# Redesigning a minibinder for an HTH hxlR-type domain protein

The target was an HTH hxlR-type domain-containing protein from Pseudomonadota.

Target sequence: MLLILLENCPRRRIHKILDHKWNSMILYLLSQNPLRTGELQRCMPGISKKMLIQSLKELESYGLINRKVYEVIPPHVSYSLTDIGKKVVEPLFMLYEWADQNEEILDTIEKNMQKTK

Starting binder sequence: SPFALLLDPAVFAEAFAGSSPTVALVLVRILHRRFLSVRKKHGPDHPYTRRARRELRAAIRAGRAALRRNPDAPPEDRRNLRRALRAARRAV

Backbone model:
Amino acid sequence: MLLILLENCPRRRIHKILDHKWNSMILYLLSQNPLRTGELQRCMPGISKKMLIQSLKELESYGLINRKVYEVIPPHVSYSLTDIGKKVVEPLFMLYEWADQNEEILDTIEKNMQKTK
Amino acid sequence: SPFALLLDPAVFAEAFAGSSPTVALVLVRILHRRFLSVRKKHGPDHPYTRRARRELRAAIRAGRAALRRNPDAPPEDRRNLRRALRAARRAV
Repeated sequence: MLLILLENCPRRRIHKILDHKWNSMILYLLSQNPLRTGELQRCMPGISKKMLIQSLKELESYGLINRKVYEVIPPHVSYSLTDIGKKVVEPLFMLYEWADQNEEILDTIEKNMQKTK
Repeated sequence: SPFALLLDPAVFAEAFAGSSPTVALVLVRILHRRFLSVRKKHGPDHPYTRRARRELRAAIRAGRAALRRNPDAPPEDRRNLRRALRAARRAV
């Protein structure tokens, strides 16, 4: 049945990875530099610490990010992309470059979204 | 969008007040790339390019302030931020 094939198709598989609200933002931020939990939270206004930790655990379990504990005083945790994570983020660069270049389209979409509220 | 923080001056000021060189580095890298992308599409004088330039200049100021406030931050973090600031200043 076609629906079974669609469940396993590459498009559905990548959506499952990036479907959570914050996952692509976290991957993009970590593509710029390794970051601690508090630094990530500061870069993403509106995310709760609970949601951030849940997203980080999920991305780590996917093998997209590394978690490193620095045993210093005070101790801290830093996150970075894995080699796989670096590959997955490349399409995000393309999407964000398109968005940067097409603000007029995004403005129109946002106006239409407000009309349907 | 990872840029929502950077579009609101009040959120920008709060998020980067007293920020570490590492957070400032990420901000400068993101806004520098955005400025170059917008300028490539629209040219140097377009309203979208002028706004991206103002945002990058604000990030540059925040990054310089982060260096001043954090003389004891790891030398590599400070060096990376200085390098990013020099590149951004040449472009803007």

All structures and outcomes here were computed, and none was tested in the laboratory.

## Pro2Arg + Val23Arg + Val26Gln + His42Lys

In this variant, predicted recognition of the target was far poorer than in the parent sequence. Binder Val23 had packed against target Glu39, and Val26 against target Gln32 and Leu35, while His42 hydrogen-bonded to the target's Gln101 backbone. No reliable pose emerged, perhaps because long polar side chains fitted badly where the compact valines had sat.

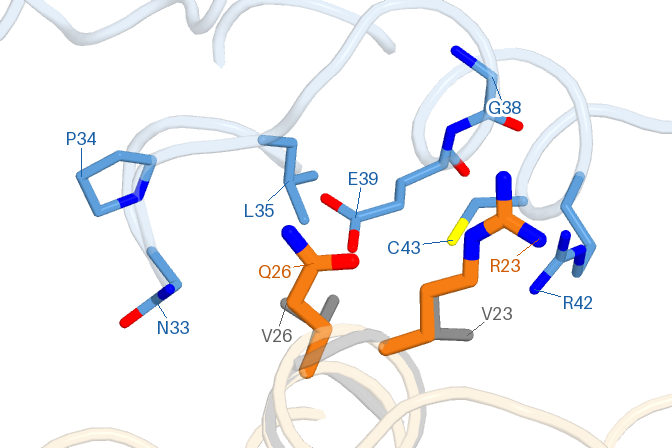
Val23Arg and Val26Gln overlaid on the parent pose near target Leu35 and Glu39, with old side chains gray, new ones orange and target residues blue. Throughout, dashed lines are the polar contacts of just the one model drawn; some don't hold up in repeat predictions, and the text doesn't count them.

## Arg29Ile + Arg34Asn

Against the parent sequence, this pair was predicted to bind far more weakly. Arg29 had hydrogen-bonded to the target's Gln32 backbone, and Arg34 had formed a salt bridge with target Glu103. Isoleucine offers no side-chain donor and asparagine no charge, which may explain why the complex became uncertain.

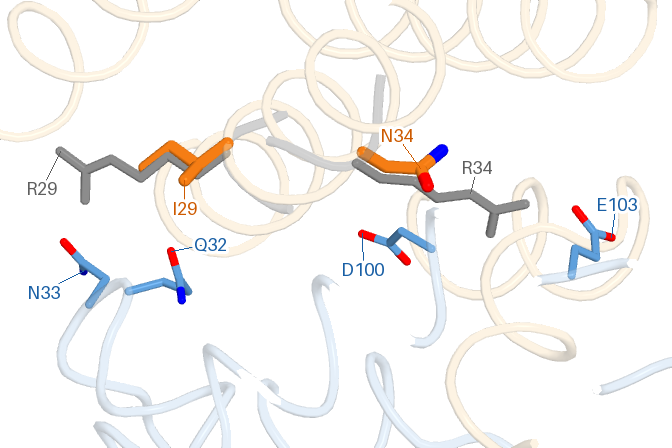
Arg29Ile and Arg34Asn with target Gln32, Asn33, Asp100 and Glu103.

## Pro2Leu + Ser19Asp + Ser37Pro + Val38Leu

The computed verdict on these changes was worse than for the parent sequence. Positions 2 and 19 remained marginal. Pro37 packed against target Glu97 but lacked serine's hydrogen bonds to target Gln101, and position 38 shifted from target Asp100 to Gln101. His42 also lost its hydrogen bond. Proline may have disturbed the binder's third helix.

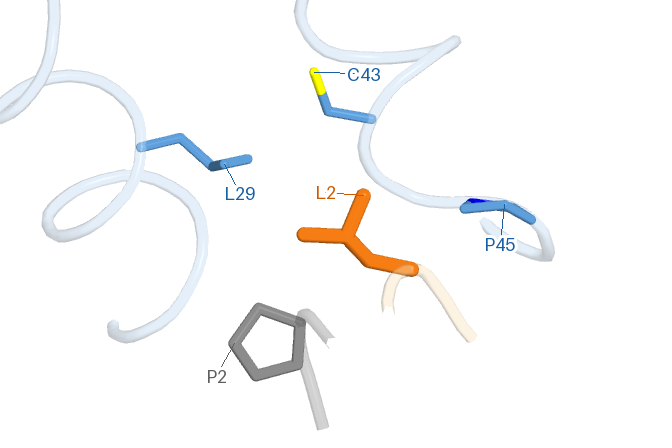
Pro2Leu near target Leu29, Cys43 and Pro45, with the old binder overlaid on the new pose.

## Ala15Tyr + Tyr48Arg

For this variant, the modelled interface bound about as well as before, so the parent sequence stayed. Tyr15 reached target Arg42 and Pro45, though binder Val11 lost contact with that proline. Arg48 exchanged tyrosine's hydrogen bonds to target Glu104 and Asp107 for salt bridges with Glu103 and Asp107. Gains and losses apparently balanced.

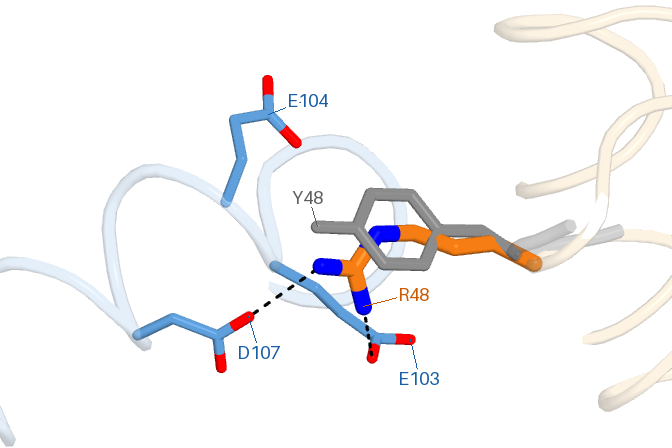
Tyr48Arg with target Glu103, Glu104 and Asp107.

## Phe3Met + Val11Asn + Val26Trp + Arg51Tyr

It seemed that these changes left predicted affinity far lower. Phe3 had rested on target Tyr96, Val11 on target Pro45, and Arg51 had paired with target Glu103. The variant could not be placed with confidence. Tryptophan may have been too bulky for Val26's site, though the other changes could have contributed.

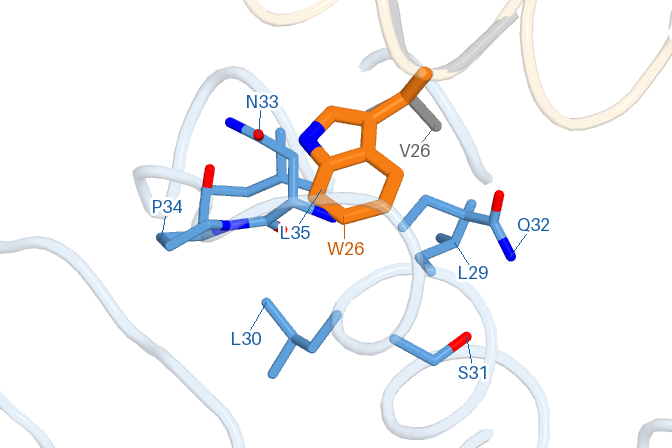
Val26Trp overlaid on the parent pose near target Gln32, Asn33 and Leu35.

## Pro2Leu + Ser37Thr

In the Pro2Leu + Ser37Thr variant, predicted recognition was poorer than in the parent sequence. Leu2 only grazed the target. Thr37 packed against target Asp100 and Gln101 without serine's hydrogen bonds, and His42 again lost its bond to Gln101. A branched side chain may have crowded this spot.

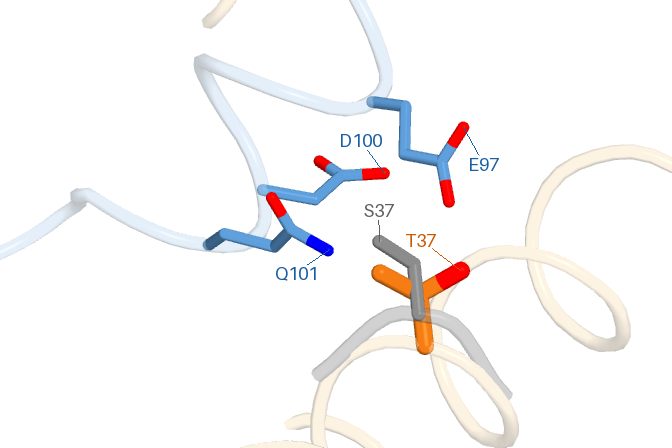
Ser37Thr with target Glu97, Asp100 and Gln101.

## Arg29Gln + Val38Ala

Compared with the parent sequence, modelled binding was much weaker, with no dependable pose. Glutamine can donate hydrogen bonds but may have been too short to reach the target's Gln32 backbone. Alanine also offered less surface than Val38 had presented to target Asp100.

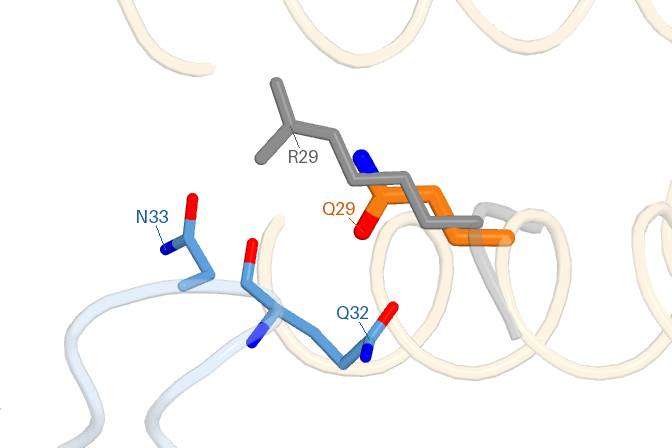
Arg29Gln with target Gln32 and Asn33.

## Thr22Ile + Val23Lys

This pair came out far worse than the parent sequence in the prediction. Both original residues had packed against target Glu39. Lysine might have complemented that acid, yet no convincing complex formed, suggesting that fit mattered more than charge at position 23.

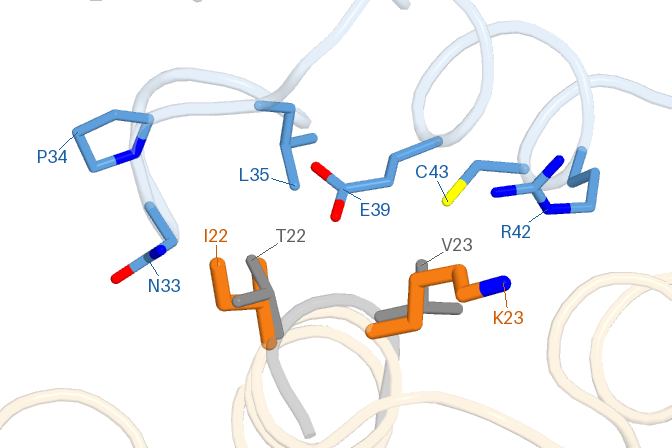
Thr22Ile and Val23Lys with target Leu35, Glu39, Arg42 and Cys43.

## Val23Asn + Leu25His

With these changes, the interface was expected to bind far worse. Val23 had lain against target Glu39 and Leu25 against target Asn33. The polar replacements left the pose unresolved, a hint that hydrocarbon packing can matter even beside polar target residues.

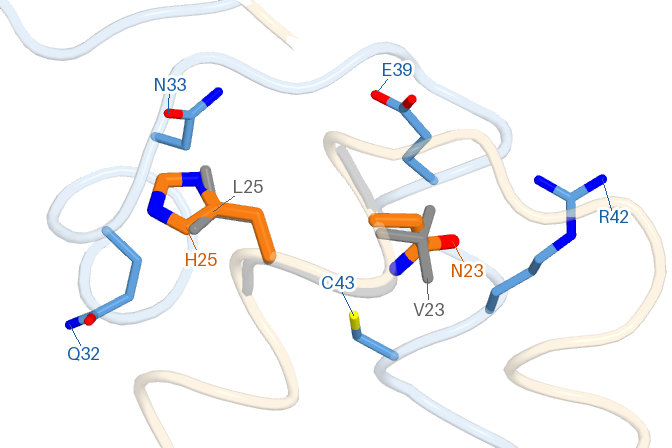
Val23Asn and Leu25His with target Gln32, Asn33 and Glu39.

## Thr22Arg + Ser37Ala

Thr22Arg + Ser37Ala appeared to raise predicted affinity, and the variant became the parent sequence. Arg22 added a salt bridge to the packing on target Glu39, despite the like charge of nearby target Arg36. Ala37 lost serine's side-chain hydrogen bond, but its backbone still bonded to target Gln101. Lys41 gained a hydrogen bond to target Asn102, while Tyr48 lost its bond to target Glu104.

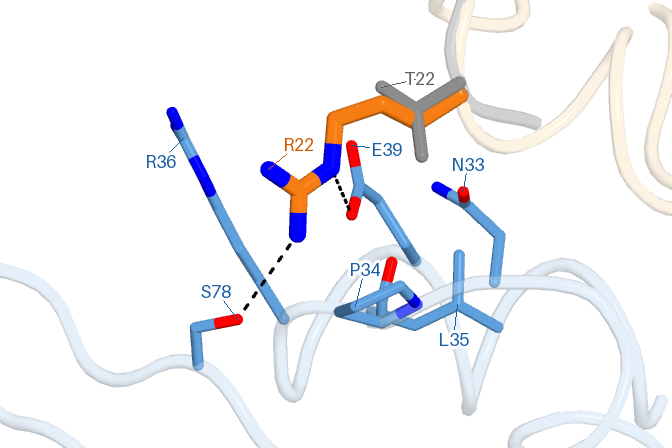
Thr22Arg with target Leu35, Arg36 and Glu39.

## Leu6Ile + Val11Lys + Val26Ile + Ile30Phe

In this variant, computed recognition fell far below that of the parent sequence, and the pose was uncertain. Val26 had fitted against target Gln32, Asn33 and Leu35, and Ile30 against target Tyr28 and Gln32. Both grew, possibly overfilling that patch, while lysine put a charge where Val11 had met target Pro45.

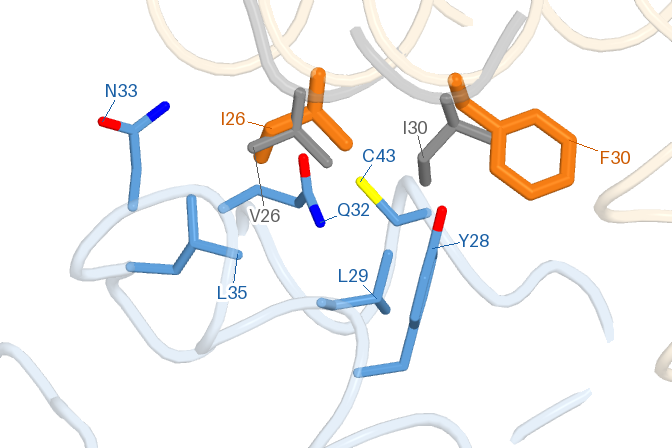
Val26Ile and Ile30Phe with target Tyr28, Gln32 and Leu35.

## Glu14Gln + Arg34Tyr

Predicted binding for this pair was weaker than for the parent sequence. Gln14 merely brushed target Arg42. Tyr34 hydrogen-bonded to target Glu103 but could not reproduce arginine's salt bridges with Asp100 and Glu103, and the contacts of Val38 and His42 disappeared. This acidic patch probably preferred a positive charge.

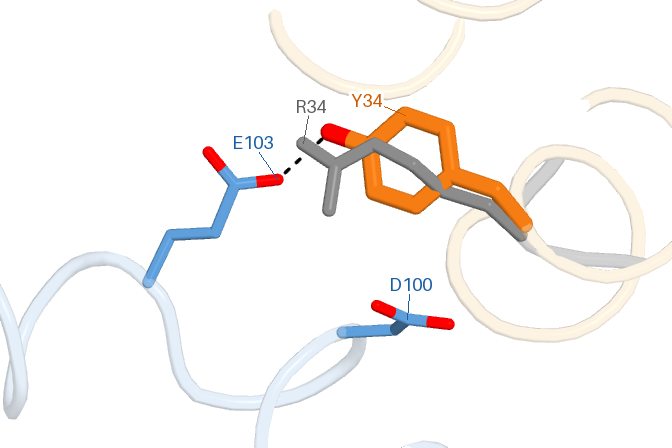
Arg34Tyr with target Asp100 and Glu103.

## Ala15Tyr + Phe16Tyr + Tyr48Arg + Arg51Gln

The prediction placed this variant above the parent sequence, and all its changes were carried forward. Both new tyrosines packed against target Arg42 and hydrogen-bonded with it, where Ala15 had made only glancing contact and Phe16 nothing steady. Arg48 formed salt bridges with target Glu103 and Asp107, while Gln51 gave up the bridge to Glu103. Phe3 gained packing on target Pro45 and Gly46, and Arg33 left target Phe93.

Ala15Tyr + Tyr48Arg had made little difference earlier, so Tyr16's hydroxyl was a plausible contributor, though it was never tested alone.

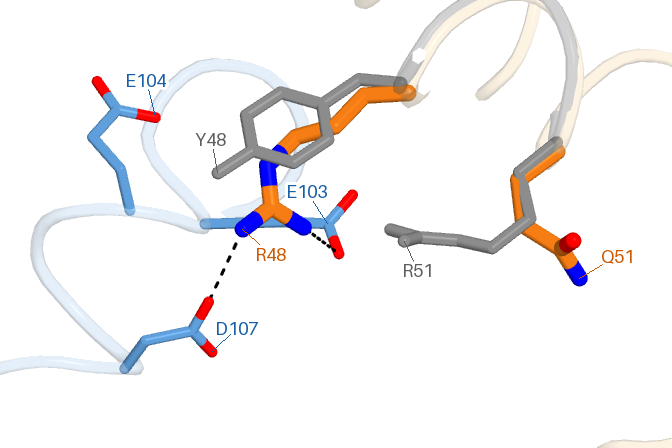
Tyr48Arg and Arg51Gln with target Glu103, Glu104 and Asp107.

## Leu6Arg + Arg22Asp + Arg29Lys + Arg34Val

For this variant, the modelled interface bound far worse and had no trustworthy pose. Asp22 would have faced target Glu39 with a like charge, and Val34 could not pair with target Asp100 or Glu103. Leu6's packing on target Pro45 and Arg29's hydrogen bond were also at stake, so no single cause stood out.

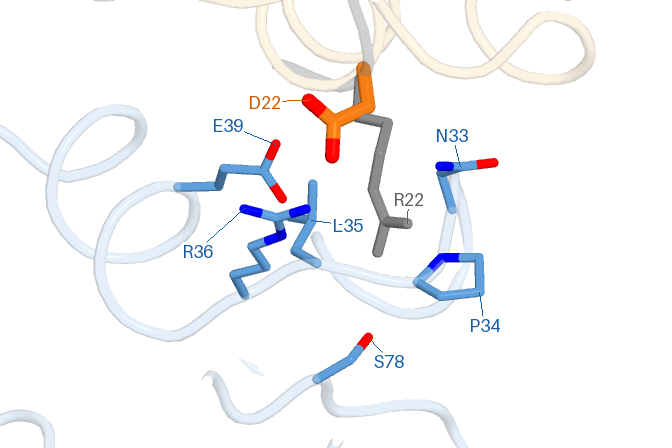
Arg22Asp overlaid on the parent pose near target Arg36 and Glu39.

## Gln51Arg + Pro74Ala

It seemed that these changes left predicted affinity about where it was, and neither was kept. Neither position touched the target steadily, before or after. The restored Arg51 did not recover its salt bridge, perhaps because Arg48 now occupied target Glu103.

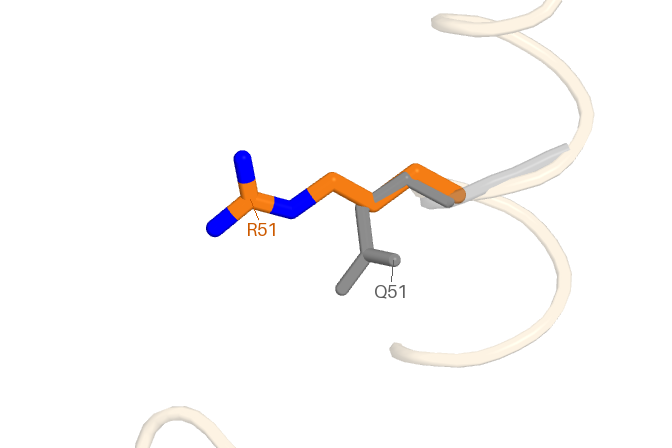
Gln51Arg, with no target residue close enough to be drawn.

## Val26Ala + Ile30Leu + Arg34Asn + Arg48Glu

Recognition of the target by this variant was predicted to be far poorer than by the parent sequence. No credible pose remained. The changes at 26 and 30 altered the shape presented to target Tyr28, Gln32 and Leu35. Asn34 dropped a positive charge and Glu48 reversed another, probably inviting repulsion from target Glu103 and Asp107.

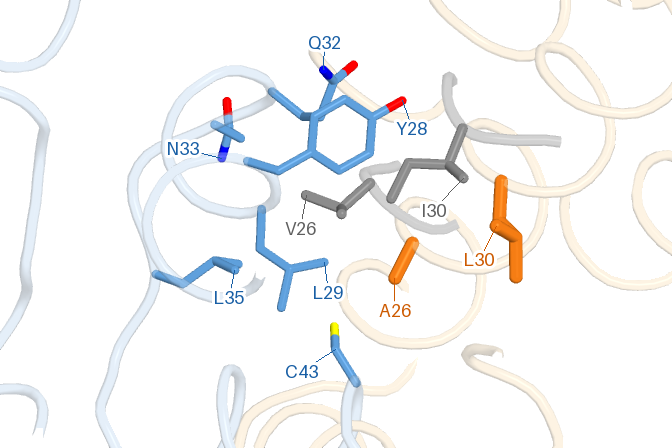
Val26Ala and Ile30Leu overlaid on the parent pose near target Tyr28, Gln32 and Leu35.

## Ala37Ser + Val92Ala

Against the parent sequence, computed binding was roughly equivalent, so neither change was adopted. Ser37 regained its side-chain hydrogen bond to target Gln101, Arg33 returned to target Phe93, and position 92 stayed clear of the interface. Serine and alanine thus looked interchangeable, pointing to Arg22 as the likelier source of the Thr22Arg + Ser37Ala gain.

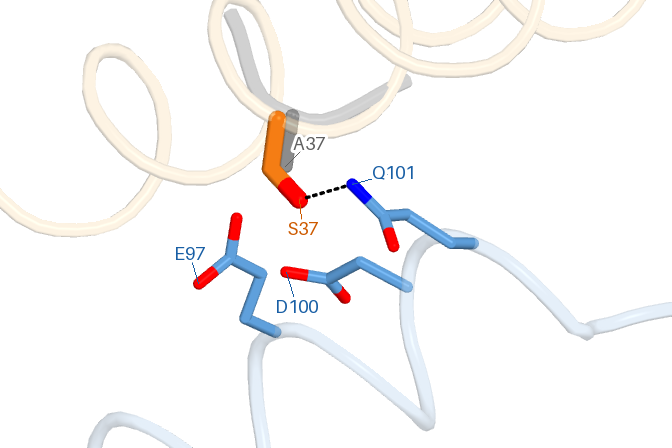
Ala37Ser with target Glu97, Asp100 and Gln101.

## Val26Leu + Ile30Leu + Lys40His + Arg48His

The computed outcome was far worse than for the parent sequence, with no settled pose. Lys40 had hardly touched the target, but the mostly neutral His48 was a poor substitute for arginine's salt bridges. The leucines stayed hydrophobic yet branched differently, which may have spoiled the packing around target Gln32.

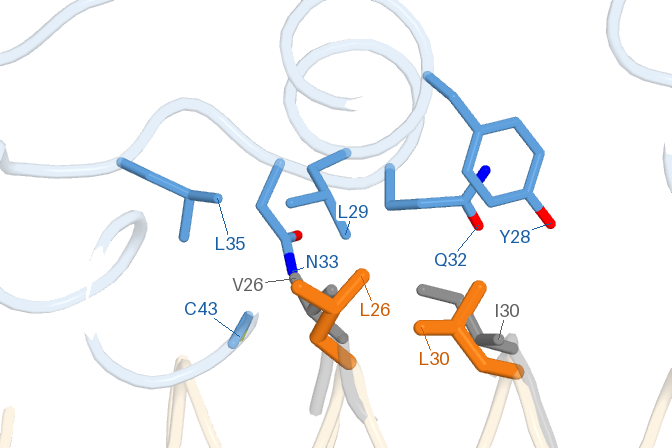
Val26Leu and Ile30Leu with target Tyr28, Gln32 and Leu35.

## The resulting design

The best design carried Ala15Tyr + Phe16Tyr + Thr22Arg + Ser37Ala + Tyr48Arg + Arg51Gln. It was predicted to bind far better than the starting binder, with a confidently modelled interface.

Final binder sequence: SPFALLLDPAVFAEYYAGSSPRVALVLVRILHRRFLAVRKKHGPDHPRTRQARRELRAAIRAGRAALRRNPDAPPEDRRNLRRALRAARRAV

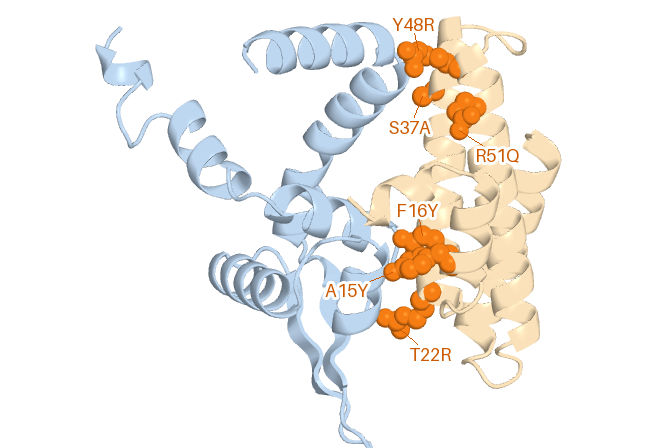
The final complex, with the target pale blue, the binder pale orange and side chains that differ from the start as orange spheres.

## What the target wanted

The predictions favored a closely fitted third helix in the binder: Val23 against target Glu39 and Cys43, and Leu25, Val26 and Ile30 along target Tyr28, Gln32, Asn33 and Leu35. Every variant that altered these residues fared far worse, although each carried multiple changes.

Around that core, they favored binder arginines: Arg22 for target Glu39, Arg29 for the target's Gln32 backbone, Arg34 for target Asp100 and Glu103, and Arg48 for target Glu103 and Asp107, where tyrosine also served. Tyrosines at 15 and 16 suited target Arg42. Near target Gln101, the modelled interface kept Val38, Lys41 and His42, with a small alanine or serine at 37.

The predictions argued against resizing or adding polarity to the core, putting proline or threonine at 37, removing the charge at 34, and placing acidic side chains at 22 or 48.